Mutating a nanobody against a betaproteobacterial thioesterase

The target is a thioesterase/thiol ester dehydrase-isomerase from Betaproteobacteria: MKNGLQPGATCARTLTVDRQRTIDFLGESLRIYATPELVRDIEQTCLDFVQGFLDDGESSVGAEVSVQHTGATPLGGEVRIHAEITAVDGRSVTFSVTADDAVERVCSGTHRRFIVDVERLRARVQKKTASMPAVA

The starting nanobody, numbered sequentially along its chain, is: DVQLVESGGGLVQAGGSLGLSCAASGTILKNNAMGWYRQAPGKQREMVATSFSFGSTVYADSAKGRFTISRDNAKNTVYLQMNSLKPEDTAVYYCNYASWERGGGTKRYWGQGTQVTVSS

A model of the two together, with the target as the first chain:
Amino acid sequence: MKNGLQPGATCARTLTVDRQRTIDFLGESLRIYATPELVRDIEQTCLDFVQGFLDDGESSVGAEVSVQHTGATPLGGEVRIHAEITAVDGRSVTFSVTADDAVERVCSGTHRRFIVDVERLRARVQKKTASMPAVA
Amino acid sequence: DVQLVESGGGLVQAGGSLGLSCAASGTILKNNAMGWYRQAPGKQREMVATSFSFGSTVYADSAKGRFTISRDNAKNTVYLQMNSLKPEDTAVYYCNYASWERGGGTKRYWGQGTQVTVSS
């Protein structure tokens, strides 16, 4: 098993909610951290964490994300994402995740990733692409 | 390509301290992890401490509370301060650099290793 990828290992990332990370459909005064962007940031945090311990030619892909986004963080707010590995089962890595802004906890959830060999994944996708109907 | 130059190491009595350093040169990518692994005779190489370019650190259980990894991004250098050393810390310590970029898998590089010997 890969050193550093064991239950109890943790990492964290701090980010600023920039304009691209905000919802825009409620107008300028209600630009707040969009849930899809929070999910993206969670996945990126976990991806980078795992990547630091993988063998050459490996990466990981997301398999599951479950979050409760329970607080609004306005444009310009700072958010800290914390991830803990809770299980490693073969090539599957499971995380417990939280996020906090300066005021409160704004997210809790889980995420699961699969470790992949990039070239094997590429070959598998190419084979599937060849089996798909042609795009008009 | 990345080259790693390790220094520090040596012989110390149990309870003592040593510092290791590792400088990386060459093509340094923004997304990287640098750290230390060790291998004692007859044992598998194990992670000791890892510092991520995004600021987070990970320690093996055997290192927590005794070892501290730190990082100088301007010099692409990591340092491992080892305190309260025990005979079981005797090993060859290898610097490790791993990097990744969008679209690619991990690329991992190793230093030549430096011997740490802790006498009882």

All structures and binding outcomes here are computational predictions, and none has been measured.

1. Problem: Is the target predicted to be bound less tightly after W100Y? Solution: No, more tightly. In the binder's CDR3, Trp100 hydrogen-bonds to target Asp48, whereas Tyr100 bonds to the backbone of target Leu47 and rests against Leu47, Gln51 and Ser59. Binder Lys107 also gains a salt bridge to target Asp56, so the benefit may come partly from adjustments nearby. This design becomes the baseline.

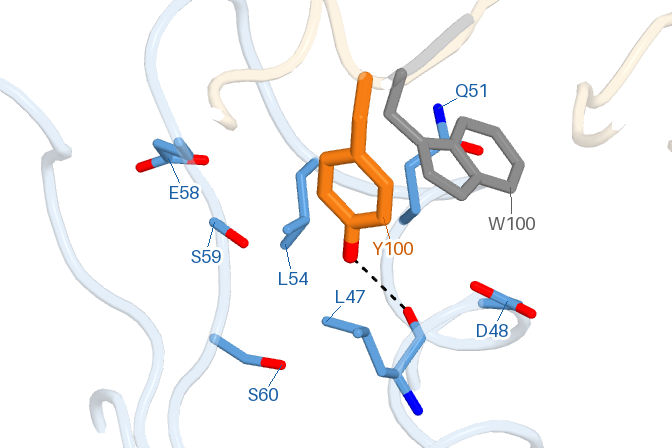
W100Y, with the old side chain gray, the new one orange, and target residues including Leu47, Asp48 and Gln51 blue. Here and below, any dashes link polar atoms that lie close in one sampled model; the discussion ignores those that don't recur across predictions.

2. Problem: Is G103A+T106S harmful or helpful to the modelled complex? Solution: Very harmful. In CDR3, Ala103 adds a backbone hydrogen bond to target Arg122. Ser106 keeps the main-chain pairing with target Gly57 and Glu58, but its hydroxyl bonds to Gln51 instead of the Glu58 backbone, and contact with Asp55 disappears. Threonine's methyl may help seat the loop, although either mutation could be responsible. The baseline stays.

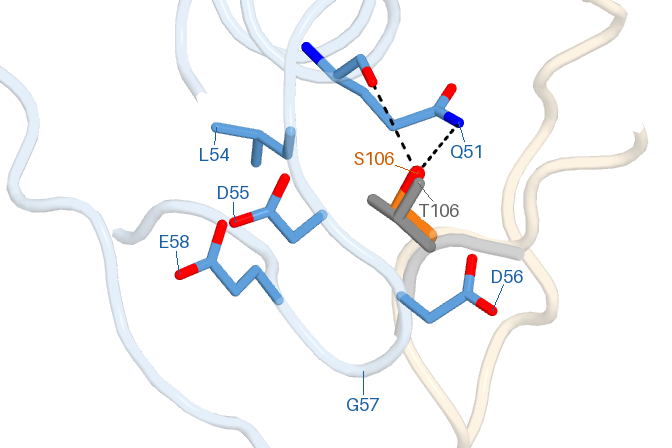
T106S beside target Gln51, Asp55, Gly57 and Glu58.

3. Problem: Does G105R+R108N compromise predicted recognition of the target? Solution: No, recognition improves. Where Gly105 of CDR3 only grazes the surface, Arg105 lies against target Gly57 and Val118 and forms a salt bridge with Glu119, despite the nearby positive charge of target Arg122. Binder Asn108 gives up arginine's bond to the target Gly52 backbone but bonds to the side chains of Lys2 and Asp56. That lysine also gains contacts with binder Tyr37, Asn96 and Trp110. Both mutations enter the baseline.

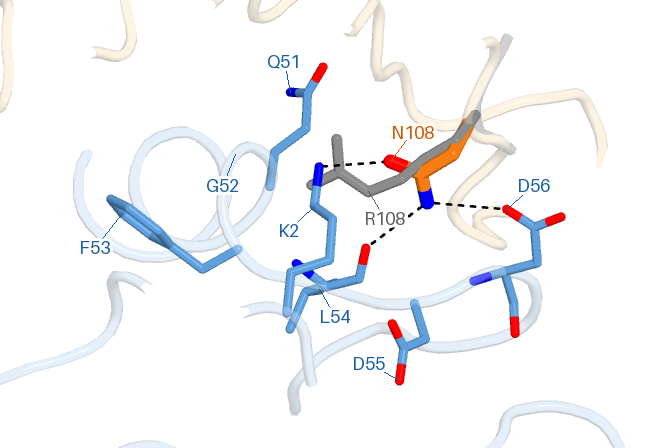
R108N among target Lys2, Gly52, Leu54 and Asp56.

4. Problem: If N31K+R105V+T106W goes into the binder, is the computed complex more or less stable? Solution: Far less stable, with no reliable binding arrangement. In the baseline, Asn31 of CDR1 bonds to target Asp48 and Gln51, binder Arg105 pairs with target Glu119, and binder Thr106 sits close to the target backbone. Valine cannot form that salt bridge and tryptophan may be too bulky, but the effects cannot be separated. The baseline stays.

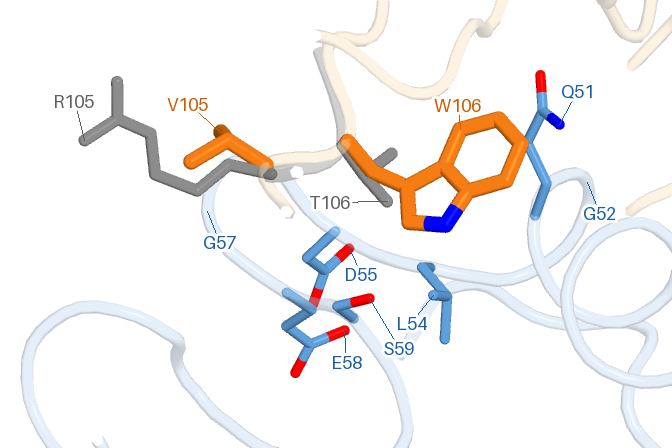
T106W and R105V laid onto the earlier pose, near target Leu54, Gly57 and Glu58.

5. Problem: In the computational model, does F52Y+F54W+Y100L tighten or loosen the complex? Solution: It loosens the complex greatly, leaving the binder's placement uncertain. In the baseline's CDR2, Phe52 covers target Phe49, Gly52 and Phe53, while Phe54 meets target Cys11, Arg13, Asp48 and Phe49. Enlarging both rings may spoil that fit, and Leu100 lacks the hydroxyl that bonds to target Leu47. None of these mutations is kept.

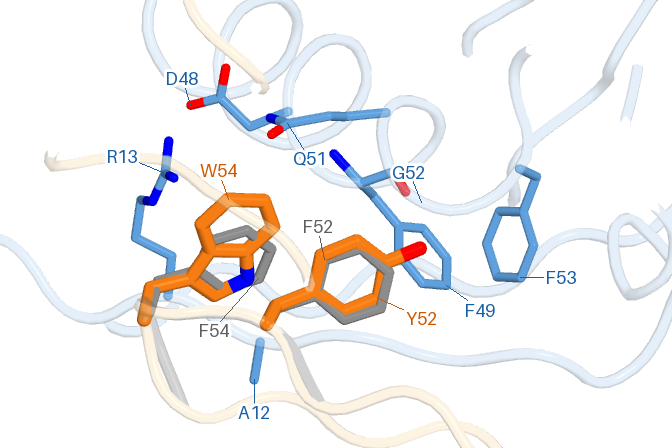
F54W and F52Y superimposed on the earlier pose, facing target Arg13, Phe49 and Phe53.

6. Problem: Is the target expected to be bound less tightly after K107V? Solution: Yes, less tightly. Lys107 in CDR3 forms a salt bridge with target Asp56, which the short, uncharged valine hardly reaches. Losing this charge pairing on an acidic stretch of the target is the likely cost, and the baseline keeps lysine.

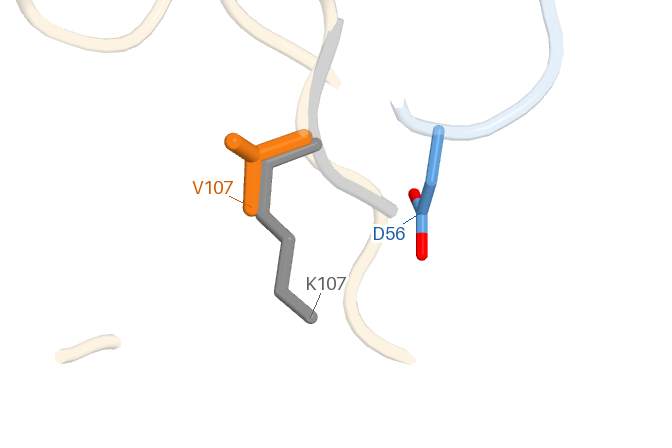
K107V opposite target Asp56.

7. Problem: Is A98S harmful or helpful to the predicted complex? Solution: Neither; it is roughly neutral. Ala98 in CDR3 only brushes target Lys2 and Gln51, and serine adds a hydrogen bond to Gln51. The new bond may merely repay the cost of taking a hydroxyl out of water. The baseline retains alanine.

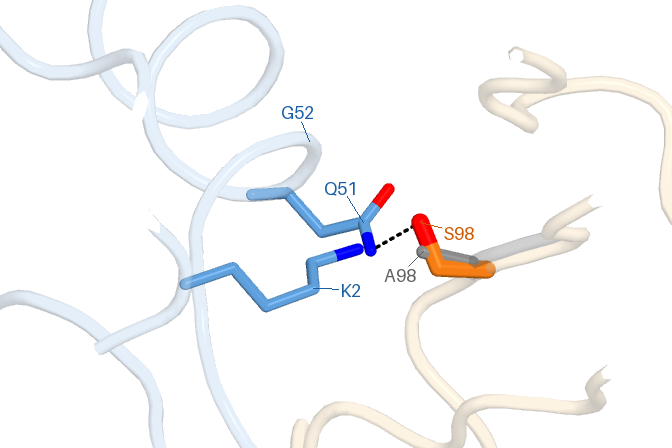
A98S near target Lys2, Gln51 and Gly52.

8. Problem: Does Y100D+G103P compromise recognition in the model? Solution: Yes, severely, and no trustworthy complex emerges. Aspartate removes the binder ring lying against target Leu47, Gln51 and Ser59, and may bring a negative charge near target Asp48. Binder Gly103 has little contact beyond a touch on target Val118, but proline could restrict the shape of CDR3. Either might explain the loss, and the baseline stands.

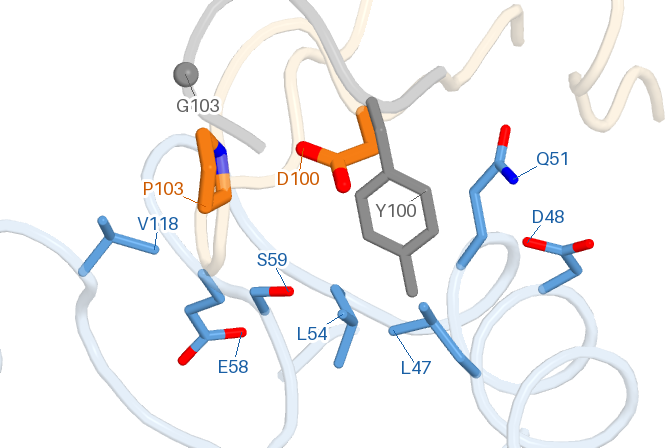
Y100D and G103P laid onto the earlier pose, with target Leu47, Asp48, Gln51 and Val118.

9. Problem: With N31I+A98S+Y100W in the binder, is the modelled complex more or less stable? Solution: More stable. Binder Ile31 drops asparagine's bonds to target Asp48 and Gln51, while its CDR1 neighbor Asn32 now bonds to Gln51 and the Asp48 backbone. Binder Ser98 also bonds to that glutamine, and Trp100 lies against target Leu47 and Gln51 without tyrosine's hydrogen bond. The reorganized polar network around Gln51 plausibly explains the gain. All three mutations join the baseline.

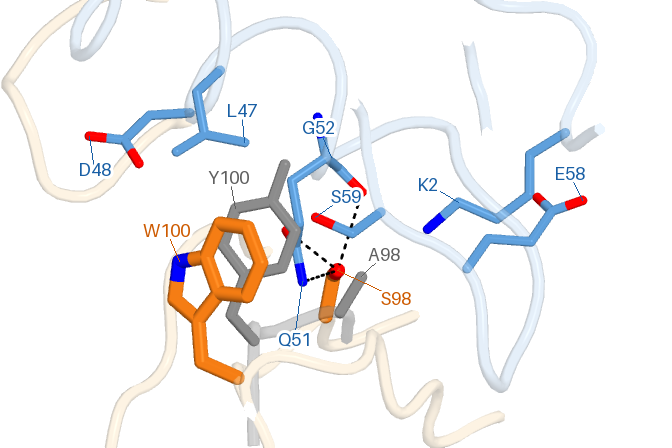
Y100W and A98S beside target Leu47, Asp48 and Gln51.

10. Problem: Does S56R+T106P tighten or loosen the computed complex? Solution: It loosens it drastically, and the binder cannot be placed with confidence. Ser56 in CDR2 touches target Cys11 and bonds to the Ala12 backbone, where arginine may not fit. Proline at binder position 106 has neither an amide hydrogen nor a hydroxyl, so it probably disrupts pairing with target Gly57 and Glu58. Neither mutation is kept.

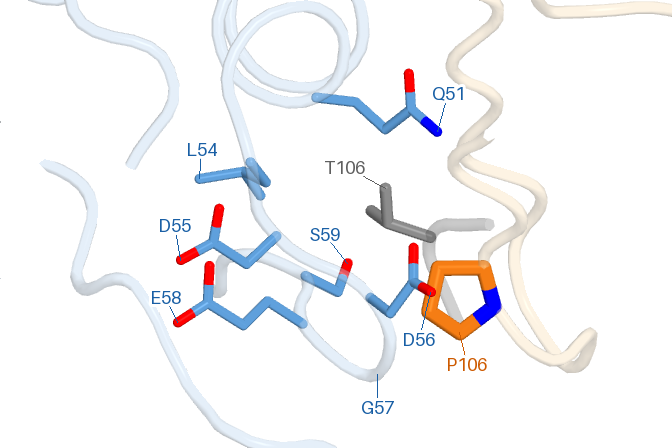
T106P overlaid on the earlier pose, beside target Leu54, Gly57 and Glu58.

11. Problem: Is the target predicted to be held less tightly after T50L+N108D? Solution: Yes, much less tightly. Leu50 in CDR2 contacts target Phe53, as threonine does. Binder Asp108 gains a salt bridge to target Lys2, but loses the hydrogen bonds to Leu54 and Asp56 and sits near the like-charged Asp55. Binder Asn32 also loses its contacts. Repulsion from the acidic loop is a plausible cause, though leucine may contribute. The baseline stays.

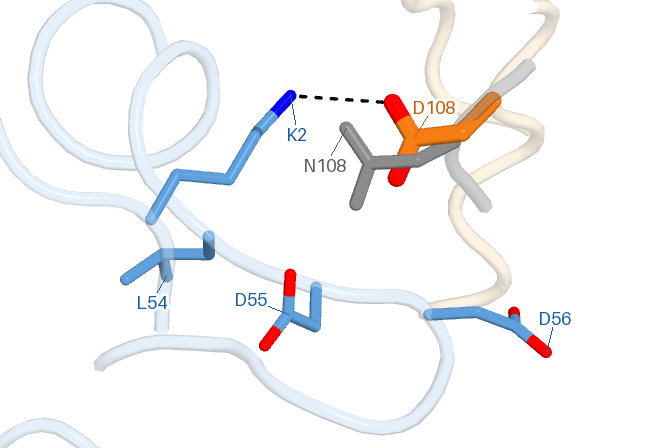
N108D among target Lys2, Leu54, Asp55 and Asp56.

12. Problem: Is S56T+T106V harmful or helpful to the modelled complex? Solution: Very harmful. Binder Thr56 adds contact with target Phe49 but loses the bond to Ala12. Binder Val106 preserves threonine's packing and main-chain pairing, yet has no hydroxyl for the target Glu58 backbone. Binder Asn32 disengages too, while Trp100 gains a bond to target Asp48. The lost polar contacts appear to outweigh the gains, and the baseline is unchanged.

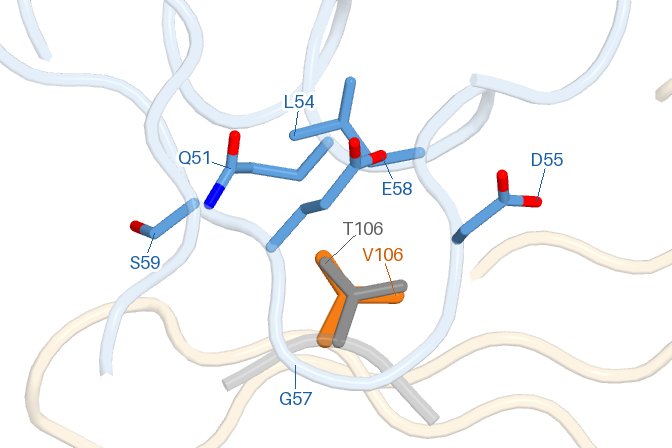
T106V against target Gln51, Leu54, Asp55 and Glu58.

13. Problem: Does S98A compromise predicted recognition of the target? Solution: Yes, recognition is compromised. Removing the hydroxyl breaks the bond to target Gln51, and binder Asn32 lets go of target Asp48 and Gln51. New contacts, including binder Ile31 against target Asp48, apparently do not compensate. Since serine is neutral in design 7, its value seems to depend on the residues at binder positions 31 and 100. Ser98 remains in the baseline.

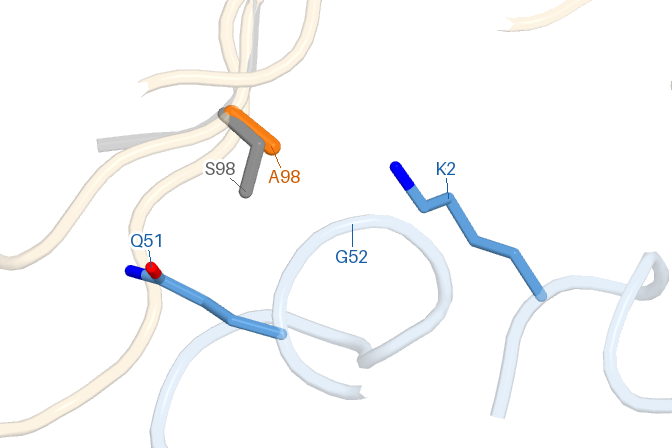
S98A near target Lys2, Gln51 and Gly52.

14. Problem: If N108R goes into the binder, is the predicted complex more or less stable? Solution: About equally stable. Arginine regains its bond to the target Gly52 backbone and keeps bonds to Leu54 and Asp56, while the contacts around target Lys2 disappear. The two arrangements seem interchangeable, which suggests that G105R supplies much of the gain in design 3. The baseline keeps Asn108.

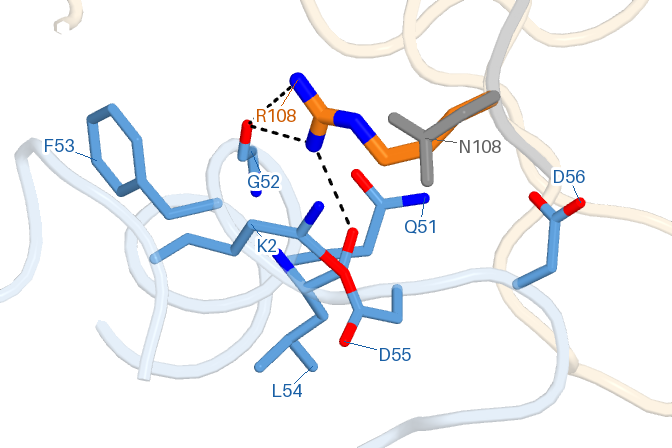
N108R beside target Lys2, Gly52, Leu54 and Asp56.

15. Problem: In the model, does F52Y tighten or loosen the complex? Solution: It loosens the complex greatly. Binder Phe52 rests on target Phe49, Gly52 and Phe53, whereas Tyr52 meets target Leu26 in a different pose, and binder Thr50 loses target Phe53. The nonpolar helix surface probably offers neither room nor a partner for the added hydroxyl. The baseline keeps phenylalanine.

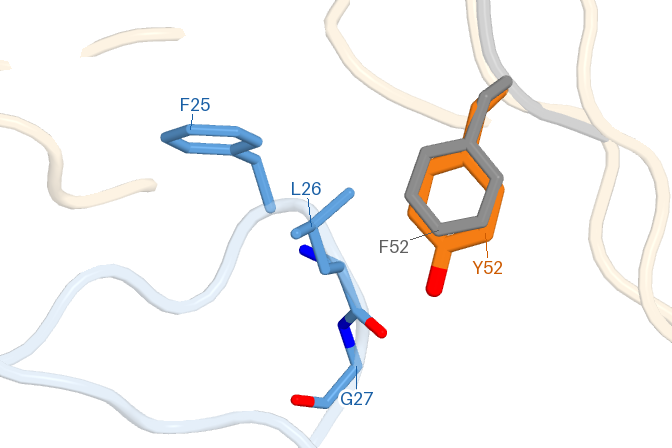
F52Y with the old binder laid onto the new pose, near target Phe25, Leu26 and Gly27.

16. Problem: Is the target expected to be bound less tightly after N32Y+F54D+R105H? Solution: Yes, far less tightly, with no dependable docking geometry. Tyrosine replaces the binder amide that bonds to target Asp48 and Gln51. Aspartate puts a charge in place of the CDR2 ring lying against target Asp48, Phe49 and the Cys11 to Arg13 strand. Histidine, shorter than arginine and mostly neutral, is unlikely to sustain the salt bridge to target Glu119. Any of these could contribute, and the baseline stays.

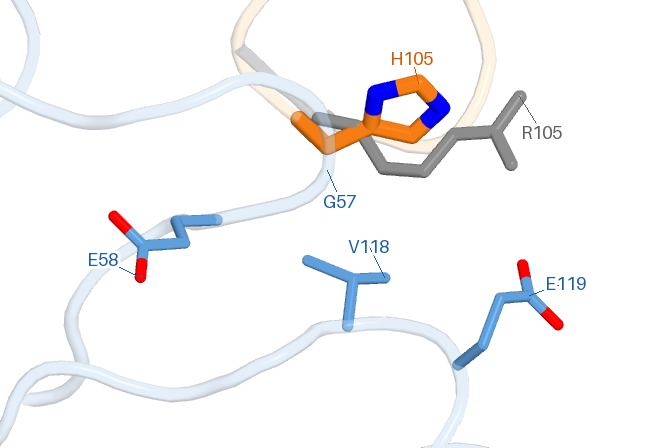
R105H near target Gly57, Glu58, Val118 and Glu119.

The best overall is design 9, which differs from the start by N31I+A98S+G105R+R108N and is predicted to bind far better: DVQLVESGGGLVQAGGSLGLSCAASGTILKINAMGWYRQAPGKQREMVATSFSFGSTVYADSAKGRFTISRDNAKNTVYLQMNSLKPEDTAVYYCNYSSWERGGRTKNYWGQGTQVTVSS

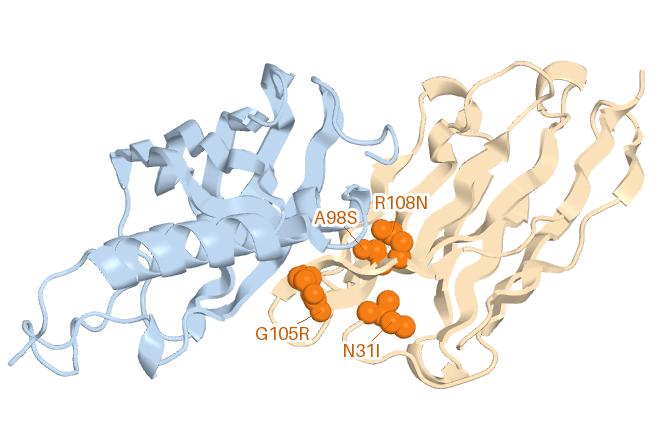
The whole final complex, with the target pale blue, the binder pale orange and side chains that differ from the start as orange spheres.

The predictions favor a binder that covers the target helix around Phe49 and Phe53 with phenylalanines at binder positions 52 and 54. They also favor an aromatic ring at 100 against target Leu47 and Gln51, with tyrosine or tryptophan serving according to context. Binder Asn32 and Ser98 together give that glutamine small polar partners.

Along the target's acidic surface, the preferred binder has Arg105 for target Glu119, Lys107 for target Asp56, and asparagine or arginine at 108. Binder Ser56 and Thr106 supply hydroxyls that bond to the target backbone. Every design replacing Thr106 fares far worse, though none changes it alone.

The clearest changes to avoid in the binder are adding a hydroxyl to Phe52, removing the charge at 107 and removing the hydroxyl of Ser98 once its network is in place. Aspartate at 54, 100 or 108 and proline at 103 or 106 also look unfavorable, although that evidence comes only from combined mutations.